Biochemist: The target is the S-adenosylmethionine decarboxylase proenzyme of an Armatimonadota bacterium, or possibly one domain of it. The binder is an antibody Fv, numbered sequentially along each chain.

Target: MPTQSTTPINGKGVGRQLIMECWECNDKIYSREAIEEALREAVRRANATLLATYVHEFEPYGVSAVAVNAESHIFIHTWPEMGYIAFDAFTCGDHAIPEEAARVIKEVFQPRRVKTYELLRGHWP

Starting design: VH: QVQLQQPGAELVKPGASVKLSCKASGYTFKINLMHWVKQRPGRGLEWIGRILPEKGYIKYNEKFKSKATLTVDKPSSTAYMQLSSLTSEDSAVYYCARLTVSKAFALAYWGQGTTVTVSS VL: QAVVTQESALTTSPGETVTLTCRSSTGAITTSDYVNWVQEKPDHLFTGLIGGTTNRLPGVPARFSGSLIGNKAALTITGAQTEDEAIYFCALIHGSDWVFGGGTKLTVL

The predicted pose of the binder on its target:
Amino acid sequence: MPTQSTTPINGKGVGRQLIMECWECNDKIYSREAIEEALREAVRRANATLLATYVHEFEPYGVSAVAVNAESHIFIHTWPEMGYIAFDAFTCGDHAIPEEAARVIKEVFQPRRVKTYELLRGHWP
Amino acid sequence: QVQLQQPGAELVKPGASVKLSCKASGYTFKINLMHWVKQRPGRGLEWIGRILPEKGYIKYNEKFKSKATLTVDKPSSTAYMQLSSLTSEDSAVYYCARLTVSKAFALAYWGQGTTVTVSS
Amino acid sequence: QAVVTQESALTTSPGETVTLTCRSSTGAITTSDYVNWVQEKPDHLFTGLIGGTTNRLPGVPARFSGSLIGNKAALTITGAQTEDEAIYFCALIHGSDWVFGGGTKLTVL
Repeated sequence: MPTQSTTPINGKGVGRQLIMECWECNDKIYSREAIEEALREAVRRANATLLATYVHEFEPYGVSAVAVNAESHIFIHTWPEMGYIAFDAFTCGDHAIPEEAARVIKEVFQPRRVKTYELLRGHWP
Repeated sequence: QVQLQQPGAELVKPGASVKLSCKASGYTFKINLMHWVKQRPGRGLEWIGRILPEKGYIKYNEKFKSKATLTVDKPSSTAYMQLSSLTSEDSAVYYCARLTVSKAFALAYWGQGTTVTVSS
Repeated sequence: QAVVTQESALTTSPGETVTLTCRSSTGAITTSDYVNWVQEKPDHLFTGLIGGTTNRLPGVPARFSGSLIGNKAALTITGAQTEDEAIYFCALIHGSDWVFGGGTKLTVL
């Protein structure tokens, strides 16, 4: 599993946004309940503080799920018919671990192909 | 009520192919995953693969990728599995099963199975 | 690859409580494994009982329940009946594949 780290620079940024593309996910991707449970566990594993969730189911399938955290957010969007999850976690603060949230998604849905990107947010050039 | 109808038996020769059918009723066929499972005595149950009828998207167990071909006929709500290059190892009972994803993520409904006998 | 292990056979009596277990070679089973329990009665009659580890399917008698016990998934039949004599399989997803246990033959005498 690739691990991305941030390097401290002059003037800390606001946070980190981890973006993860998951393809060839297992059939749990069809379950609203599995997506919502994974979202809540992702918040917990990231050491984030959950403030609110919203889950929208599309017909005939597909879920958009968001957790608003004190540290920002975690989003999960699914295209079950493609076996695809669009995931991102934006976290502020030194205590939050967005890589653990991403690990939860991989553990639950077991994608065979994963791409991960990291953005450093709030840095003035 | 959900029903999955399969023929009871198929007798086939080694080296031939057979196409097994599973006619579904009582639910919306095209948006629900259809799974196929092999049962041999002493070998338990083996998952072969599944298909999403609406788009024809298929996942195979790698072990069966060169043996099985999954298709559907949406107008008749029928799923098919073709087994090719038959050997005695292919003699088994083959089931179709519908995955439910609402409330209870489960292989809830099963066909009665088709017994395939590959005679030498 | 993943191996799912179940007791090969168990015997109980009508009215007794019996628990069948399901263990994965890849580690502890958790709520995220979404364990299935399926019943096979004579002449290849398969019926789903439990999905999502704990969720009883519609029409399944209340005496059947799914749970986690330690590192294993469990199917408990509270007050077993003679018609519960069957083979019970657990299944879970490992990677993209469904993996079935070897099945537990339950005898009710």

Where does the antibody sit?

Structural biologist: On a largely acidic surface. Target helices supply D27, K28, Y30, E33, A34, E37, A38, E41, E81 and V108, loops add E24 to N26, S31, P60, Y61 and Q110, and a strand contributes R112. All structures and binding effects here are computed predictions, with no experimental measurements behind them.

Biochemist: What does VL S96G, in CDR-L3, do?

Structural biologist: Computed binding goes down sharply. The serine only grazes target N26, Q110 and R112, yet with glycine the antibody has no reliable placement. Those faint contacts hardly explain the drop, though glycine may loosen the loop. We keep the starting sequence as the working design.

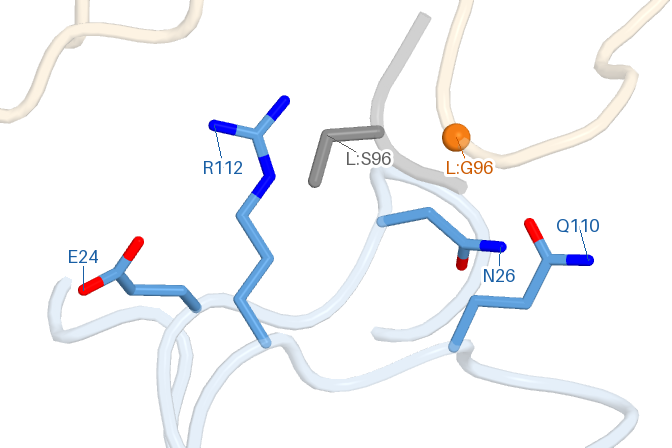
VL S96G beside target E24, N26, Q110 and R112, with the old side chain in gray, the new in orange and target residues in blue. Dashes in these pictures mark polar contacts in a single prediction; a bond that most other predictions lack is treated as absent in the text.

Biochemist: And VL S32L, in CDR-L1?

Structural biologist: Predicted affinity rises greatly. Serine offers just a backbone hydrogen bond to target K28. Leucine keeps it and also lies against E37, E41 and V108. The gain probably comes from covering the valine and the glutamates' carbon stems, since even an acidic surface has greasy parts. This becomes the working design.

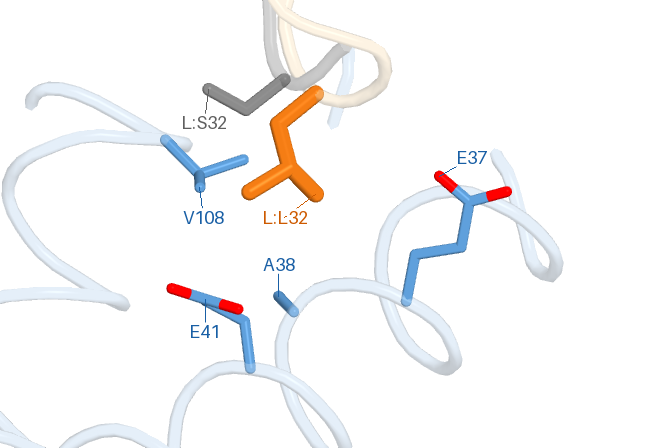
VL S32L with target E37, A38, E41 and V108.

Biochemist: How about VH L52D, in CDR-H2?

Structural biologist: Computed binding is essentially unchanged. Leucine rests on target Y61 and E81, whereas aspartate leans on Y30 and hydrogen-bonds to both tyrosines. VH K30 gains a salt bridge to target E59 and VH K55 meets E81, but VH I31 leaves P60 and VH E54 loses its hydrogen bond to Y61. The exchanges seem to cancel, and leucine stays.

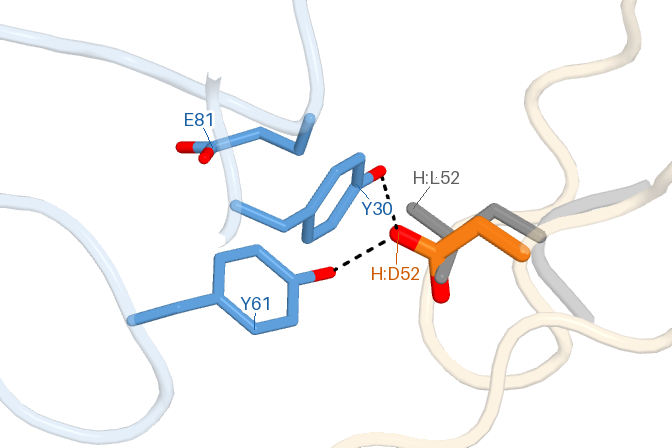
VH L52D with target Y30, Y61 and E81.

Biochemist: What comes of VL D33S, in CDR-L1?

Structural biologist: That variant is a better predicted binder and becomes the working design. Both residues merely brush target K28, so contacts don't account for it. Removing a negative charge near an acidic helix may ease repulsion.

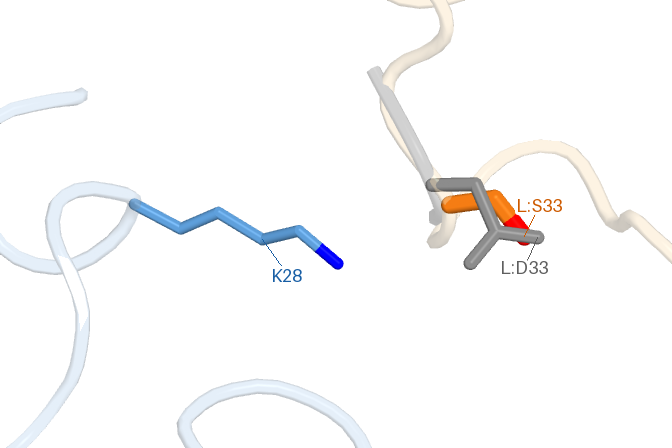
VL D33S beside target K28.

Biochemist: What about VH F105H, in CDR-H3?

Structural biologist: Predicted affinity falls steeply. Phenylalanine lies across target D27, K28 and S31. Histidine instead meets Y30 and S31, hydrogen-bonding to the Y30 backbone, and the antibody shifts. VL Y34 picks up S31 and VL I93 picks up D27, but VL L32 leaves E41, and the hydrogen bonds from VH K59 and VL Y34 to the target backbone at C25 and E33 disappear. The larger, nonpolar ring appears to hold the arrangement together, so it stays.

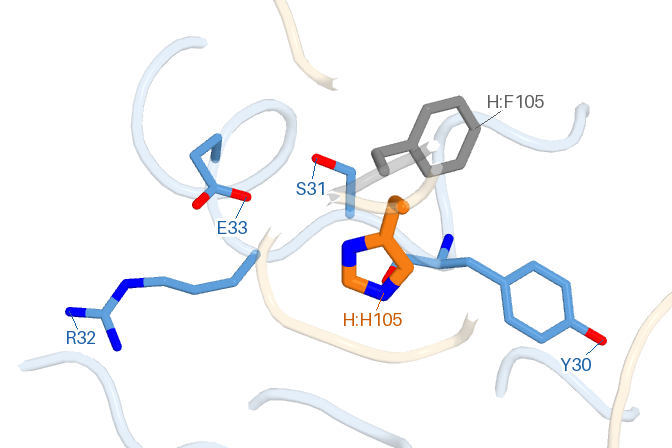
VH F105H with target Y30, S31, R32 and E33, the old binder overlaid on the new pose.

Biochemist: Does VH Y57F, in CDR-H2, matter?

Structural biologist: Computed binding holds about level. Either ring sits against target E81, suggesting that the hydroxyl adds little. The working design keeps tyrosine.

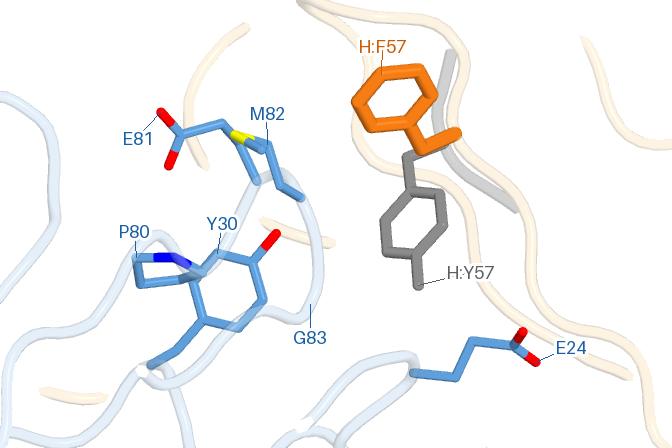
VH Y57F with target E81 and its neighbors, including Y30, P80 and M82.

Biochemist: What happens with VL L32N?

Structural biologist: It is a far poorer predicted binder, and we set it aside. Leucine's contacts with target K28, E37, E41 and V108 give way to a complex that cannot be modelled with confidence. Asparagine is similar in size but polar, which points to leucine's greasiness as the useful property.

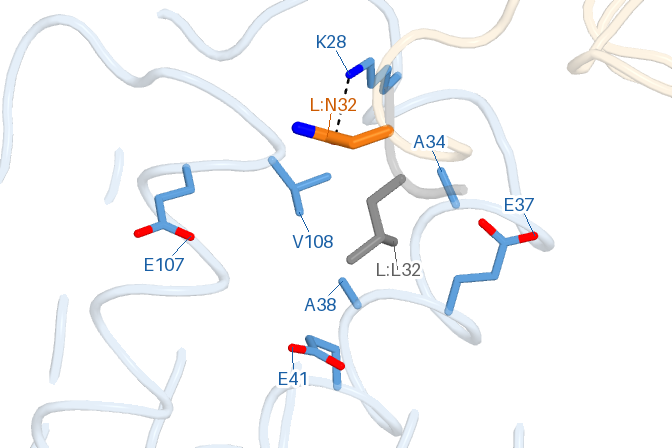
VL L32N with nearby target residues, including K28, E37, E41 and V108.

Biochemist: And VL L32H?

Structural biologist: Computed binding goes down a long way. Histidine preserves the backbone bond to target K28 and touches E37 and V108, but misses E41. VL W98 also loses a hydrogen bond to target D27. With serine, asparagine and histidine all well behind leucine, this spot seems to favor a branched hydrocarbon. Leucine remains.

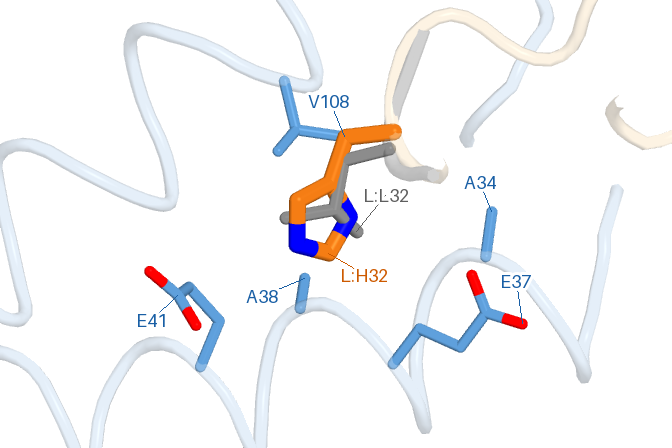
VL L32H with target A34, E37, A38, E41 and V108.

Biochemist: What is the effect of VL I93R, in CDR-L3?

Structural biologist: Predicted affinity falls heavily. Isoleucine nestles against target N26 and K28, while arginine leaves no dependable binding geometry. A long, positive side chain may crowd the spot and repel K28, however acidic the wider surface is. We retain isoleucine.

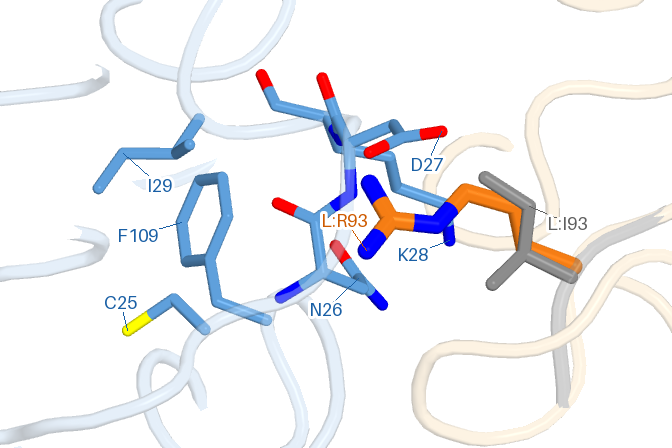
VL I93R near target N26, D27 and K28, the variant overlaid on the earlier design's pose.

Biochemist: How does VH I31L, in CDR-H1, compare?

Structural biologist: Predicted affinity scarcely moves. Both isomers cover target P60 and Y61, nonpolar rings that suit a hydrocarbon partner. Leucine adds a backbone hydrogen bond to Y61 without evident benefit, and is not adopted.

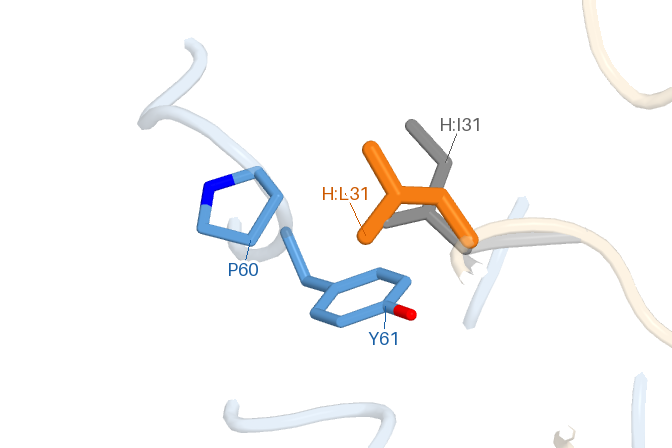
VH I31L with target P60 and Y61.

Biochemist: What does VH L52D do now that VL S33 is present?

Structural biologist: Computed binding again stays about the same. Aspartate trades leucine's packing on target Y61 and E81 for contact with Y30 and hydrogen bonds to both tyrosines. Meanwhile VH E54 loses its bond to Y61, and VL N55 its bond to target E33. It looks like another even trade, so the working design stands.

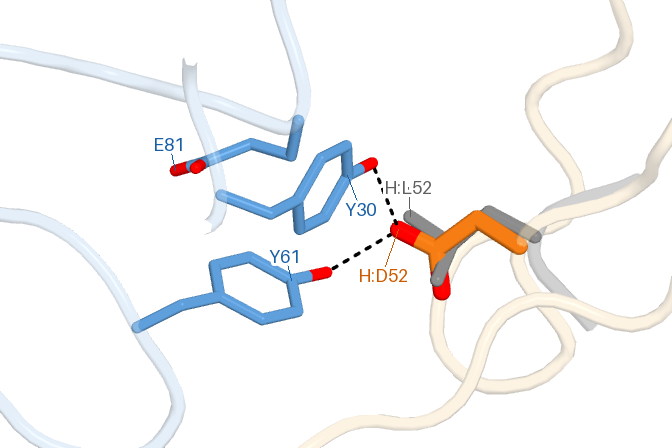
VH L52D in the VL S33 background, with target Y30, Y61 and E81.

Biochemist: And VH L52H together with VL G95Q, in CDR-L3?

Structural biologist: The pair makes a poorer predicted binder. Histidine touches target Y30 instead of Y61 and E81. Glycine's backbone hydrogen-bonds to target N26 and Q110, and glutamine keeps only the Q110 bond. VH K59 gains a salt bridge to target D27, but the bonds from VH E54 to Y61 and VL W98 to D27 vanish. Either substitution could be responsible, and neither is kept.

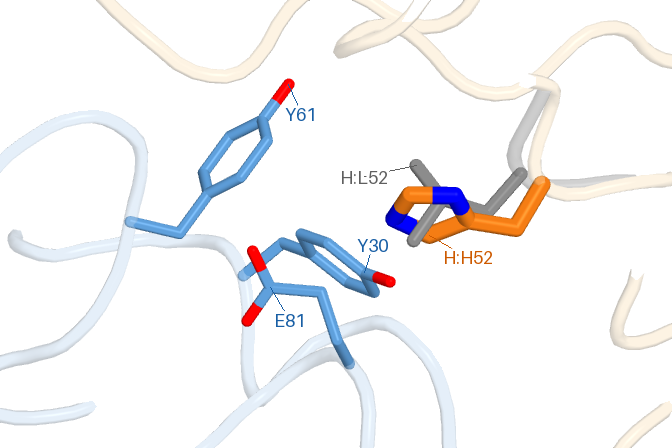
VH L52H with target Y30, Y61 and E81.

Biochemist: What about VH L33K, in CDR-H1?

Structural biologist: Computed binding goes down markedly. Leucine fits against target D27 and Y30, and with lysine no trustworthy complex emerges. D27 already pairs with VH R50, so another positive charge may be hard to bury there. Leucine is retained.

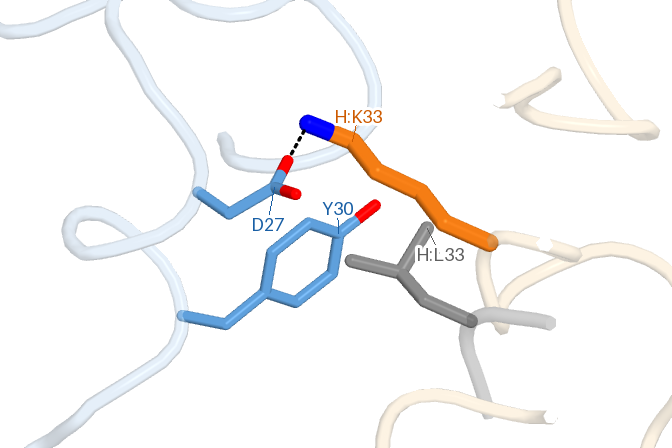
VH L33K with target D27 and Y30.

Biochemist: How does VH L52K fare alongside VH E54M, both in CDR-H2?

Structural biologist: Predicted affinity falls by a wide margin. Lysine keeps leucine's contacts with target Y61 and E81, adds Y30 and forms a salt bridge to E81. Methionine gives up glutamate's hydrogen bond to Y61 and finds no stable partner. That bond also goes in the L52D variants at no net cost, so its loss may not be the whole explanation. We can't separate the two substitutions, and drop both.

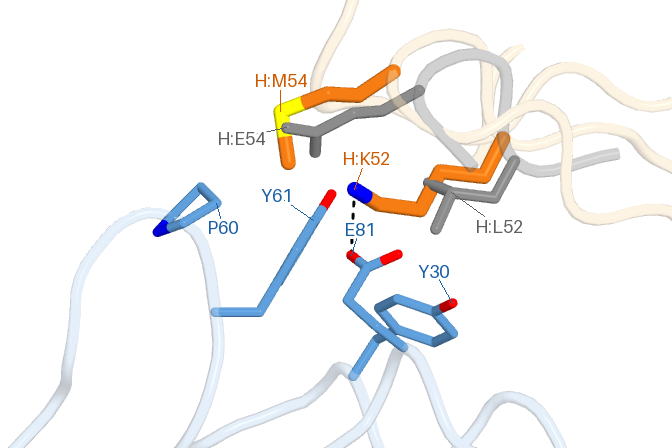
VH L52K and VH E54M with target Y30, P60, Y61 and E81.

Biochemist: And VL T31K, in CDR-L1, with VL S96T?

Structural biologist: Computed binding goes up, and both enter the working design. In the preceding design, VL T31 only skims target E37, whereas lysine forms salt bridges with E33 and E37, a turn apart on the helix. VL S96 lightly touches target E24, N26 and R112, while threonine, with its extra methyl, settles against N26 and R112. VH K59 loses its bond to the target C25 backbone. Either substitution, or both, could supply the gain.

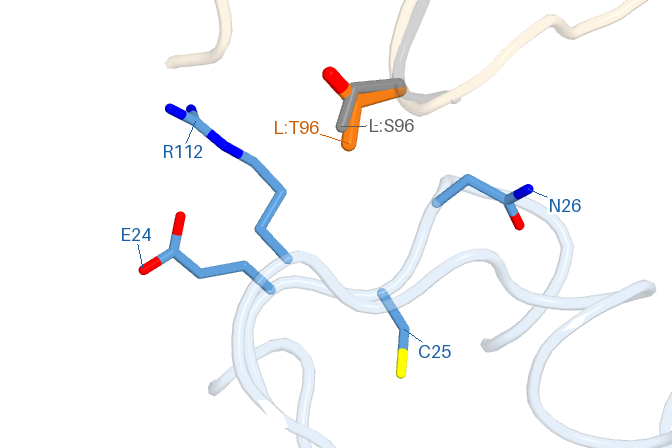
VL S96T with target E24, C25, N26 and R112.

Biochemist: Which design comes out best overall?

Structural biologist: That one, carrying VL T31K, S32L, D33S and S96T. It is a far better predicted binder than the starting design, with a confidently modelled interface.

Final design: VH: QVQLQQPGAELVKPGASVKLSCKASGYTFKINLMHWVKQRPGRGLEWIGRILPEKGYIKYNEKFKSKATLTVDKPSSTAYMQLSSLTSEDSAVYYCARLTVSKAFALAYWGQGTTVTVSS VL: QAVVTQESALTTSPGETVTLTCRSSTGAITKLSYVNWVQEKPDHLFTGLIGGTTNRLPGVPARFSGSLIGNKAALTITGAQTEDEAIYFCALIHGTDWVFGGGTKLTVL

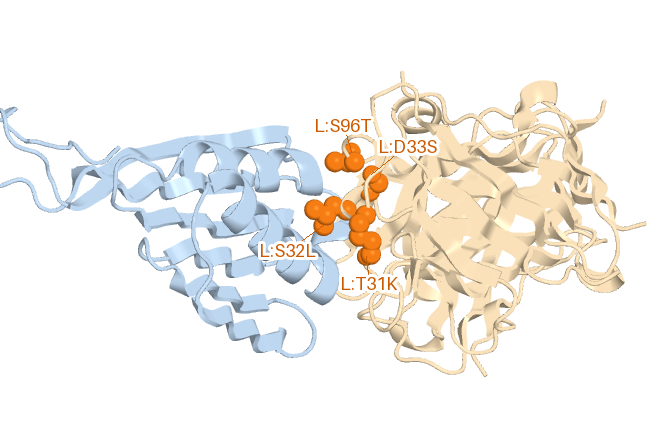
The whole final complex, with the target in pale blue, the binder in pale orange and side chains that differ from the start as orange spheres.

Biochemist: So what does this target want from a binder?

Structural biologist: The predictions favor nonpolar side chains at four positions: VL L32 against target E37, A38, E41 and V108, VL I93 against N26 and K28, VH L33 against D27 and Y30, and VH F105 across D27, K28 and S31. Around them, VH R50 and VL W98 bond to target D27, and VL Y34 grips the helix at E33, A34 and E37, though none of those three is varied here.

Serine is preferred to aspartate at VL 33, and lysine at VL 31 is favored in combination with threonine at VL 96. There is latitude for leucine at VH 31, aspartate at VH 52 and phenylalanine at VH 57. The predictions argue against glycine at VL 96, both paired substitutions involving VH 52, and polar or charged replacements at the four nonpolar positions, even positive ones on this acidic site.